Researcher: How does a nanobody grip a site where greasy valines and alanines lie next to acidic side chains? It has to cover the nonpolar surface without burying charges that prefer water. The target is a HalOD1 output domain-containing protein, possibly just one domain of it.

The target sequence is: MCTQSHAAGDETGYDPTTGTYHATFEPTAPDDSVVVAIVTAVATATNRSVTALEPLYWTVDAESLAVLLASSPTDPIEVAFTYEDCRVTVSSHGTVVVDPSE

The starting nanobody is: QVQLQESGGGLVQAGGSLRLSCTASGRTSFTYTMGWFRQAPGKEREFVATVLLHFGETDYADSVKGRFTISRDNAKNTVYLQMNSLKPEDTAVYYCAADRGFSLSRGGDYDYWGQGTQVTVSS

Here is the predicted structure of the unmutated complex.
């Protein structure tokens, strides 16, 4: 079973087929929900407290990321980066995928 | 880009209670930790309490544990410090601080600071 302490669906889940951790956020507003989703998913993927992670803003401009993802472009946008030695992919349709094998 | 405004300071007798408020304004999205520090005359600024705004996890200095409670109201962008069983040693200027990381930092490396509010505890 995934290490998530709550029901799956709107919190971090583990996909054993790919070895990745998945979270969702609400993409229609350029707020900090995407940052919370990223940090929570990475904390789960690395089995660490969120307080043990480096601030996300050291890696990516979180406000600009939120604005870009909320822009609702004709084609979906994906943004990928390395954070805490995980490959993180975030989409404009409200998904976060964390691959800790990086 | 974030301004912090403290309120609720004043003069109180030993054993009394006081509640400080700190309201954040400006570009308040992407601020994840808020806390309280204090500085008495002739002393270094010291950590009092901190809270993660989205998760609710808290930390307290040993000298205030059990007497002070930090809380937040995210809808109002406000944190509170409920100070009970006050002692003359609690006399200080209390500063609100906010940070763009999720660290419960005791070291005062927060990104944003308020101007401070005076708390004076008389015997």
């Amino acid at each position: 079973m995934c290490t998530q302490s709550h029901a799956a669906g709107d919190e971090t889940g583990y996909d054993p087929t790919t070895g990745t951790y998945h979270a969702t956020f609400e993409p229609t507003a350029p707020d900090d929900s995407v940052v919370v989703a990223i940090v929570t998913a990475v904390a789960t993927a690395t089995n660490r407290s969120v307080t043990a992670l480096e601030p996300l803003y050291w890696t990516v401009d979180a406000e600009s990321l939120a604005v870009l993802l909320a822009s609702s472009p004709t084609d979906p946008i994906e943004v990928a980066f390395t954070y805490e030695d995980c490959r993180v992919t975030v989409s404009s349709h409200g998904t976060v995928v964390v691959d800790p094998s990086e | 880009q974030v301004q912090l405004q403290e309120s609720g300071g004043g003069l109180v007798q030993a054993g009394g209670s006081l509640r400080l408020s700190c309201t954040a304004s400006g570009r308040t999205s992407f601020t994840y930790t808020m806390g309280w520090f204090r500085q008495a005359p002739g002393k270094e600024r010291e950590f009092v309490a901190t809270v993660l705004l989205h998760f609710g996890e808290t930390d307290y200095a040993d000298s205030v544990k059990g007497r002070f409670t930090i809380s937040r109201d995210n809808a109002k962008n406000t944190v509170y410090l409920q100070m009970n069983s006050l002692k003359p040693e609690d006399t200080a200027v209390y500063y609100c601080a906010a940070d763009r990381g999720f660290s419960l930092s005791r070291g005062g490396d927060y990104d944003y600071w308020g101007q401070g509010t005076q708390v004076t505890v008389s015997s």

Modeller: All structures and outcomes here are computed, not measured. Numbering runs sequentially along each chain, without an antibody scheme. At the start, the binder's CDR1 loop lies over the target's Asp31, Asp32, Val35 and the helix carrying Glu63. CDR2 meets target Val36, Val50 and Thr51, while CDR3 reaches across to Val39 and Tyr57.

Researcher: What happens with phenylalanine in place of the binder's Tyr32 in CDR1, and serine in place of Gly101 in CDR3?

Modeller: Computed binding goes up. Phe32 keeps the tyrosine's contacts with target Asp32 and Val35, while Ser101 rests on target Pro55, which glycine only grazed. Shedding a hydroxyl near a valine could help, as could filling a small gap, but the effects cannot be separated. This mutant becomes the parent sequence, the one the next mutations build on.

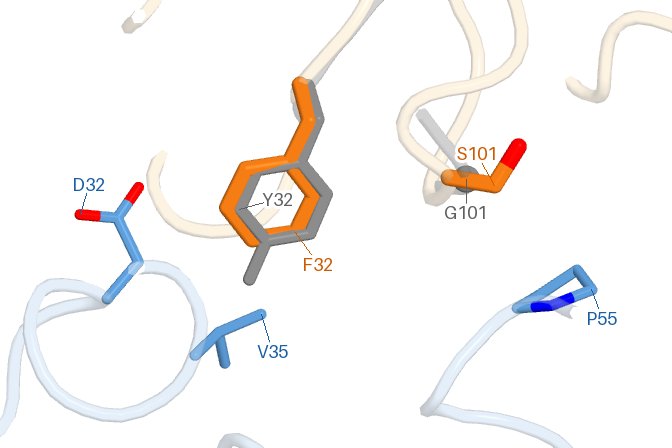
Phenylalanine replaces Tyr32 and serine replaces Gly101 near target Asp32, Val35 and Pro55, with old side chains gray, new ones orange and target residues blue. Here and below, any dashes link polar atoms that lie close in one sampled model; a bond that most other predictions lack is treated as absent in the text.

Researcher: And aspartate in place of Phe55, in CDR2?

Modeller: Predicted binding is about the same, so the parent stays. The ring lay against target Val36 and Val50, whereas aspartate finds no lasting partner, and binder His54 loses its hydrogen bond to target Asp32. Apparently these contacts contribute little.

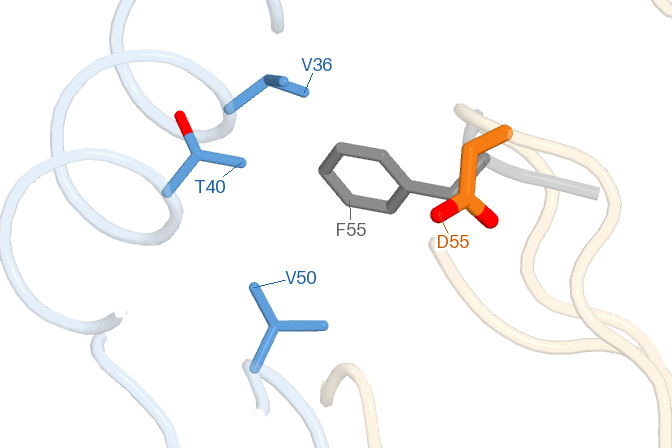
Aspartate replaces Phe55 near target Val36, Thr40 and Val50.

Researcher: What about asparagine in place of Phe30 in CDR1, with valine in place of Ser101?

Modeller: The modelled interaction gets weaker, and neither is kept. Phe30 spanned target Asp31, Asp32, Val35, Ala62, Glu63 and Ala66, but asparagine merely brushes Glu63. Val101 adds target Tyr57 to its Pro55 contact, while binder Phe32, His54 and Leu104 lose contacts. Removing the broad ring is the likelier cause.

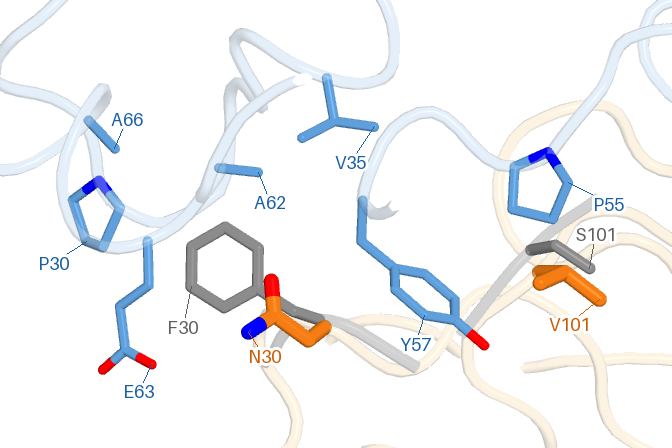
Asparagine replaces Phe30 and valine replaces Ser101, with target Val35, Pro55, Tyr57, Ala62, Glu63 and Ala66.

Researcher: Suppose we have methionine in place of Phe55, and valine in place of Arg100 in CDR3?

Modeller: That pair is expected to hurt and is dropped. Met55 retains target Val50 but not Val36, and Val100 still touches target Tyr57. Since position 55 tolerated aspartate, I suspect the loss of arginine, whose long, charged side chain may suit an aromatic ring on an acidic protein.

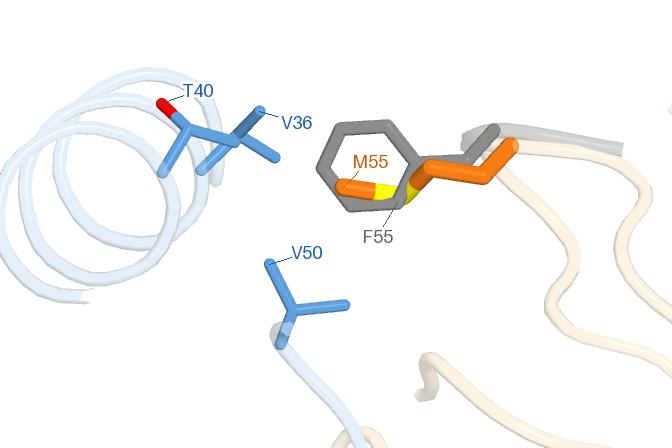
Methionine replaces Phe55 near target Val36, Thr40 and Val50.

Researcher: How does threonine in place of Glu57, in CDR2, fare?

Modeller: Computed binding hardly moves, and the parent stands. Glutamate only skimmed target Thr51, and threonine makes no stable contact, so this position seems peripheral.

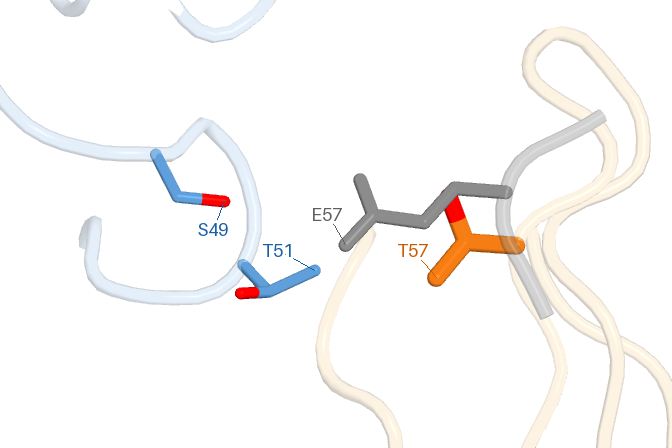
Threonine replaces binder Glu57 near target Ser49 and Thr51.

Researcher: And tryptophan in place of Arg100?

Modeller: Predicted binding is much weaker, so arginine stays. It lay along target Tyr57, but the mutant cannot be placed reliably on the target, leaving no new contacts to interpret. A rigid, uncharged double ring may be a poor substitute for a flexible cation.

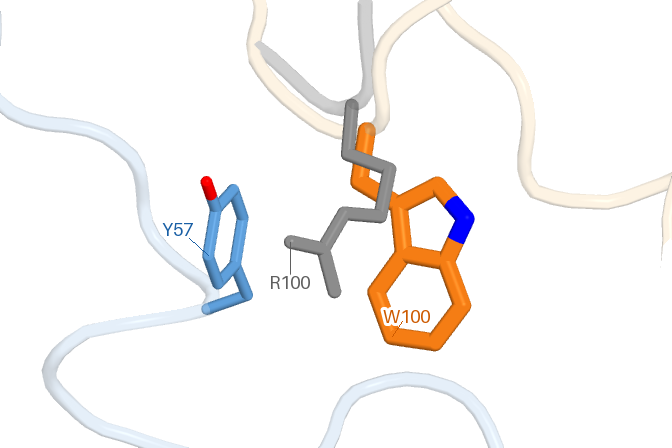
Tryptophan replaces Arg100, shown with target Tyr57.

Researcher: What does aspartate in place of Leu104, in CDR3, do?

Modeller: It is predicted to strengthen binding, and it enters the parent sequence. Leucine sat against target Thr51, which aspartate only grazes. The gains are nearby: binder Ser101 reaches target Tyr57, and binder Ser103 touches target Pro55 and hydrogen-bonds to the backbone of target Leu53. Perhaps a smaller, water-loving residue lets the loop settle differently.

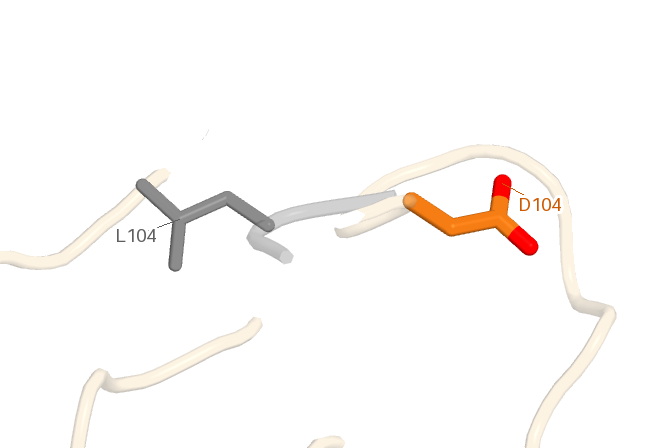
Aspartate replaces Leu104, with the old binder laid onto the new pose and no target residue close enough to draw.

Researcher: What about arginine in place of Phe30, with asparagine in place of Phe32?

Modeller: Computed binding goes down sharply, and both are discarded. The rings covered target Val35 and its surroundings, and without them no trustworthy arrangement of the complex emerges. Arginine might seem suited to the nearby acids, but these polar side chains probably cannot replace the nonpolar cover.

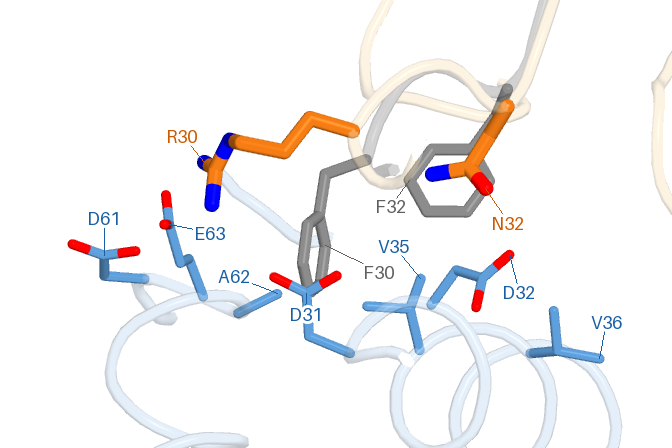
Arginine replaces Phe30 and asparagine replaces Phe32, with target Asp31, Asp32, Val35, Ala62 and Glu63.

Researcher: And leucine in place of Phe30, with tyrosine in place of Phe32?

Modeller: The modelled interaction gets weaker, so the parent is unchanged. Of the ring's partners, Leu30 keeps only target Glu63. Tyr32 hydrogen-bonds to target Ser33 and touches Val35 and Val36. Binder Phe102 also gains Val36, while His54 loses its hydrogen bond. The additions do not compensate, suggesting that position 30 needs breadth as well as greasiness.

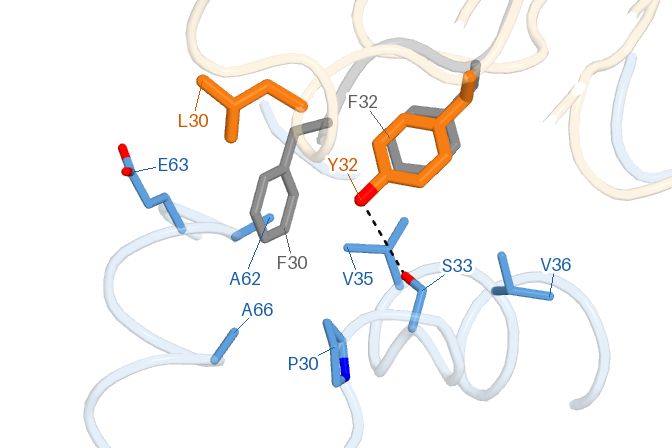
Leucine replaces Phe30 and tyrosine replaces Phe32 near target Ser33, Val35, Val36 and Glu63.

Researcher: What comes of alanine in place of Phe30, with isoleucine in place of Asp104?

Modeller: This mutant is expected to hurt greatly and is set aside. Neither new side chain holds on to the target. Binder Leu52 also leaves target Thr51, Ser101 leaves Tyr57, and Ser103 loses its hydrogen bond. A methyl group cannot cover what the ring did, and isoleucine may undo the CDR3 arrangement, so both could contribute.

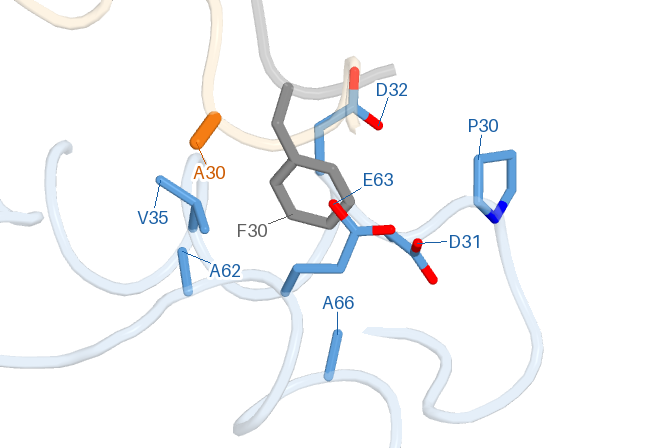
Alanine replaces Phe30 among target Asp31, Asp32, Val35, Ala62, Glu63 and Ala66.

Researcher: In CDR1, what about arginine in place of Ser29 and glutamate in place of Thr31?

Modeller: They are predicted to weaken binding and are not kept. Ser29 had no lasting contact, and arginine only brushes target Pro30 and Asp32. Glu31 loses threonine's faint contact with Asp32, possibly through charge repulsion. In CDR3, Ser101 slips off target Tyr57 and Ser103 off Pro55, hinting at a wider shift.

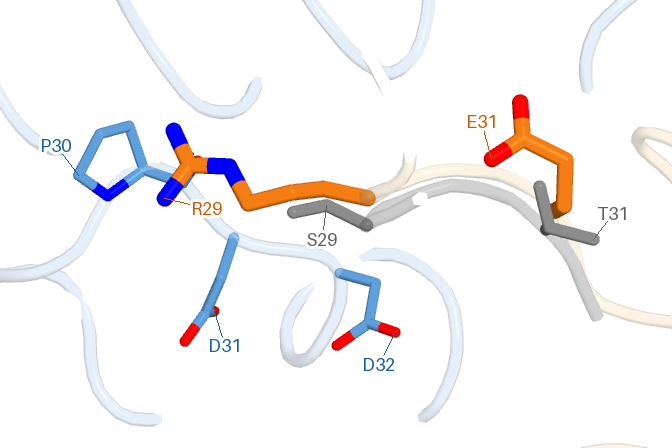
Arginine replaces Ser29 and glutamate replaces Thr31 beside target Pro30, Asp31 and Asp32.

Researcher: And asparagine in place of Phe32, with tyrosine in place of Phe102 in CDR3?

Modeller: Predicted binding is weaker, so both phenylalanines stay. Asn32 scarcely reaches target Asp32 and Val35, while Tyr102 preserves the contacts with target Val39 and Val50. The thinner cover at position 32 may explain it, though a hydroxyl among valines could also cost something.

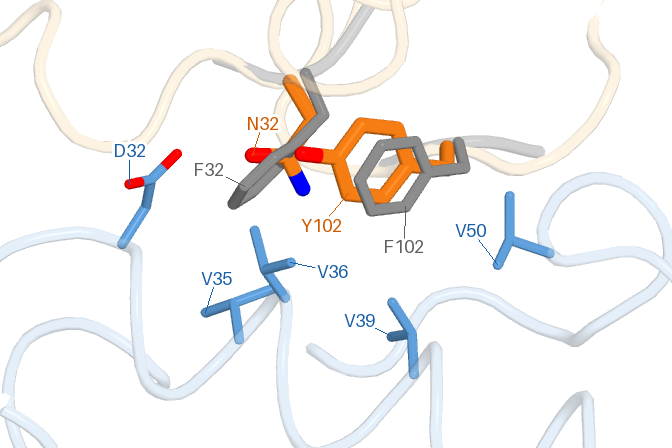
Tyrosine replaces Phe102 and asparagine replaces Phe32 near target Asp32, Val35, Val39 and Val50.

Researcher: What about tyrosine in place of Thr31, and threonine in place of Ser103 in CDR3?

Modeller: The modelled interaction gets stronger, making this the parent sequence. The new side chains explain little: Tyr31 has no stable contact, and Thr103 gives up target Leu53 and Pro55 for a light touch on Thr51. His54's hydrogen bond and Ser101's Tyr57 contact also go. However, binder Ser29 now hydrogen-bonds to target Asp31, and the backbone of Phe30 to target Asp32. CDR1 may be better seated, though neither mutation can take the credit alone.

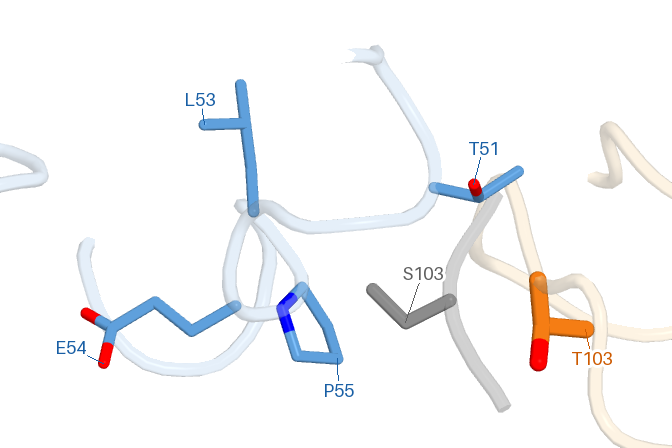
Threonine replaces Ser103 near target Thr51, Leu53, Glu54 and Pro55.

Researcher: How about leucine in place of Phe55?

Modeller: Computed binding is essentially unchanged, and phenylalanine remains. Leucine keeps target Val50 but loses Val36. Binder His54 regains its hydrogen bond as Ser29 loses its own. Again, the ring here looks dispensable.

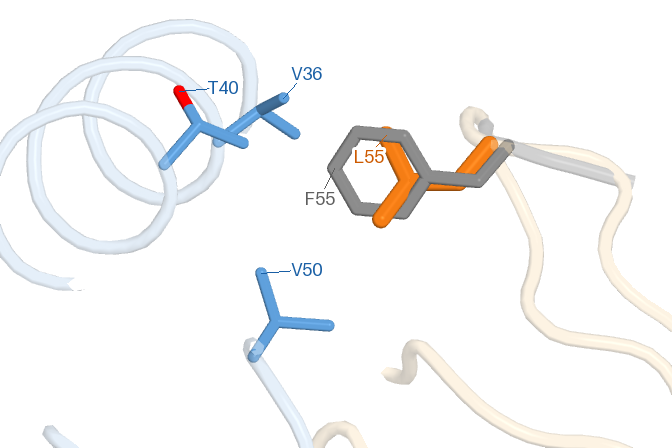
Leucine replaces Phe55 near target Val36, Thr40 and Val50.

Researcher: And tyrosine in place of Arg100, with alanine in place of Phe102?

Modeller: Computed binding goes down steeply, and the mutant is dropped. Its position on the target is too uncertain to assign contacts. It removes both the arginine beside target Tyr57 and the ring covering Val39 and Val50, and either loss could matter.

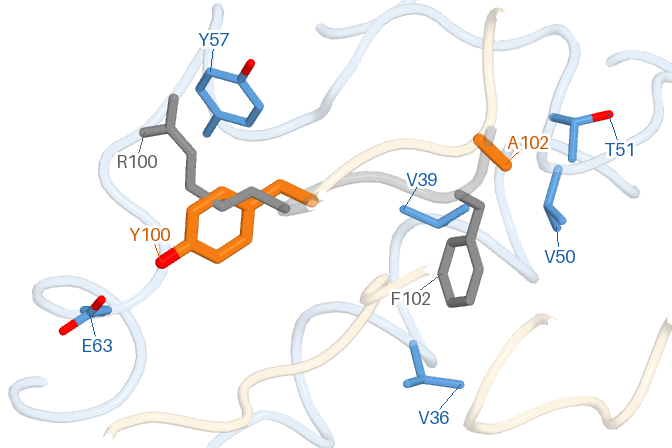
Alanine replaces Phe102 and tyrosine replaces Arg100, laid onto the earlier design's pose with target Val39, Val50 and Tyr57.

Researcher: What does aspartate in place of Gly108, in CDR3, do?

Modeller: Predicted binding stays level, and the parent is retained. Neither residue engages the target consistently, so the added charge probably sits in water.

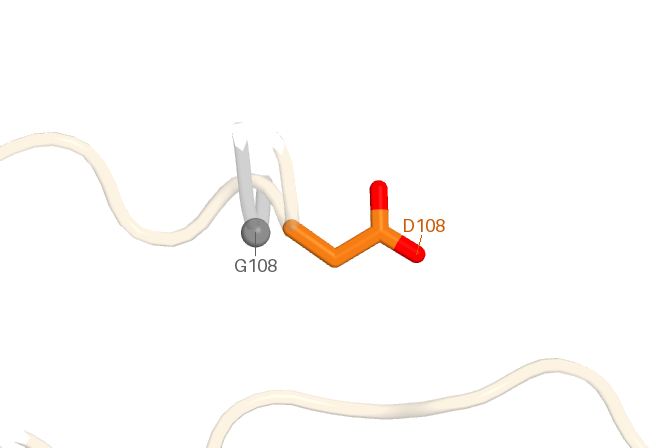
Aspartate replaces Gly108, with no target residue close enough to draw.

Researcher: And proline in place of Leu52, in CDR2?

Modeller: It is predicted to weaken binding greatly, so leucine stays. Proline loses leucine's contact with target Thr51, and binder Asp104, which rests on Thr51 in the parent, leaves it too. Ser29 loses its hydrogen bond, Phe30's backbone switches from target Asp32 to Glu63, and His54 bonds to Asp32. Proline restricts the backbone and lacks an amide hydrogen, so it may distort CDR2 and shift the whole binder.

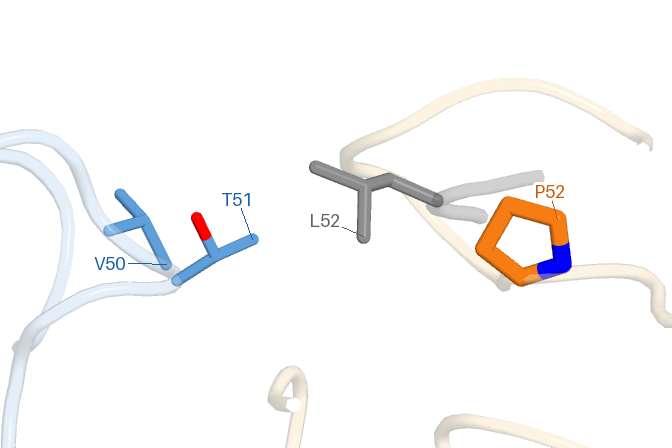
Proline replaces Leu52 near target Val50 and Thr51.

Researcher: Which design comes out best overall?

Modeller: The one carrying Tyr31, Phe32, Ser101, Thr103 and Asp104. Its predicted binding is much stronger than the starting nanobody's, and its interface is modelled with confidence.

Its sequence is: QVQLQESGGGLVQAGGSLRLSCTASGRTSFYFTMGWFRQAPGKEREFVATVLLHFGETDYADSVKGRFTISRDNAKNTVYLQMNSLKPEDTAVYYCAADRSFTDSRGGDYDYWGQGTQVTVSS

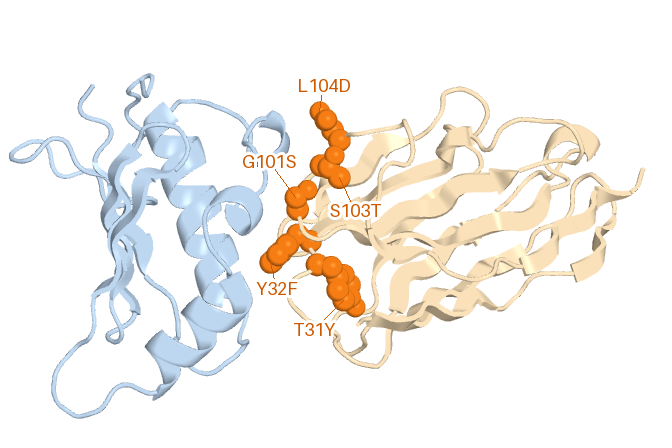
The final complex shows the target in pale blue and the binder in pale orange, with side chains that differ from the start as orange spheres.

Researcher: So what does this target want from a binder?

Modeller: The predictions favor broad nonpolar rings: binder Phe30 between target Val35 and the Ala62 to Ala66 stretch, Phe32 beside Val35, and Phe102 over Val39 and Val50. The evidence is fullest for Phe30, although these rings were only ever replaced alongside another mutation. They also favor Arg100 against target Tyr57, Leu52 against Thr51, and aspartate over leucine at binder position 104. Small polar residues fit the edges, with Ser29 bonding to target Asp31 and Ser101 resting on Pro55. Binder positions 55, 57 and 108 tolerate the single mutations tried.

The predictions argue against shrinking the central rings or making them polar, against tryptophan at position 100 and proline at 52, and against assuming that an added arginine will profit from nearby acids.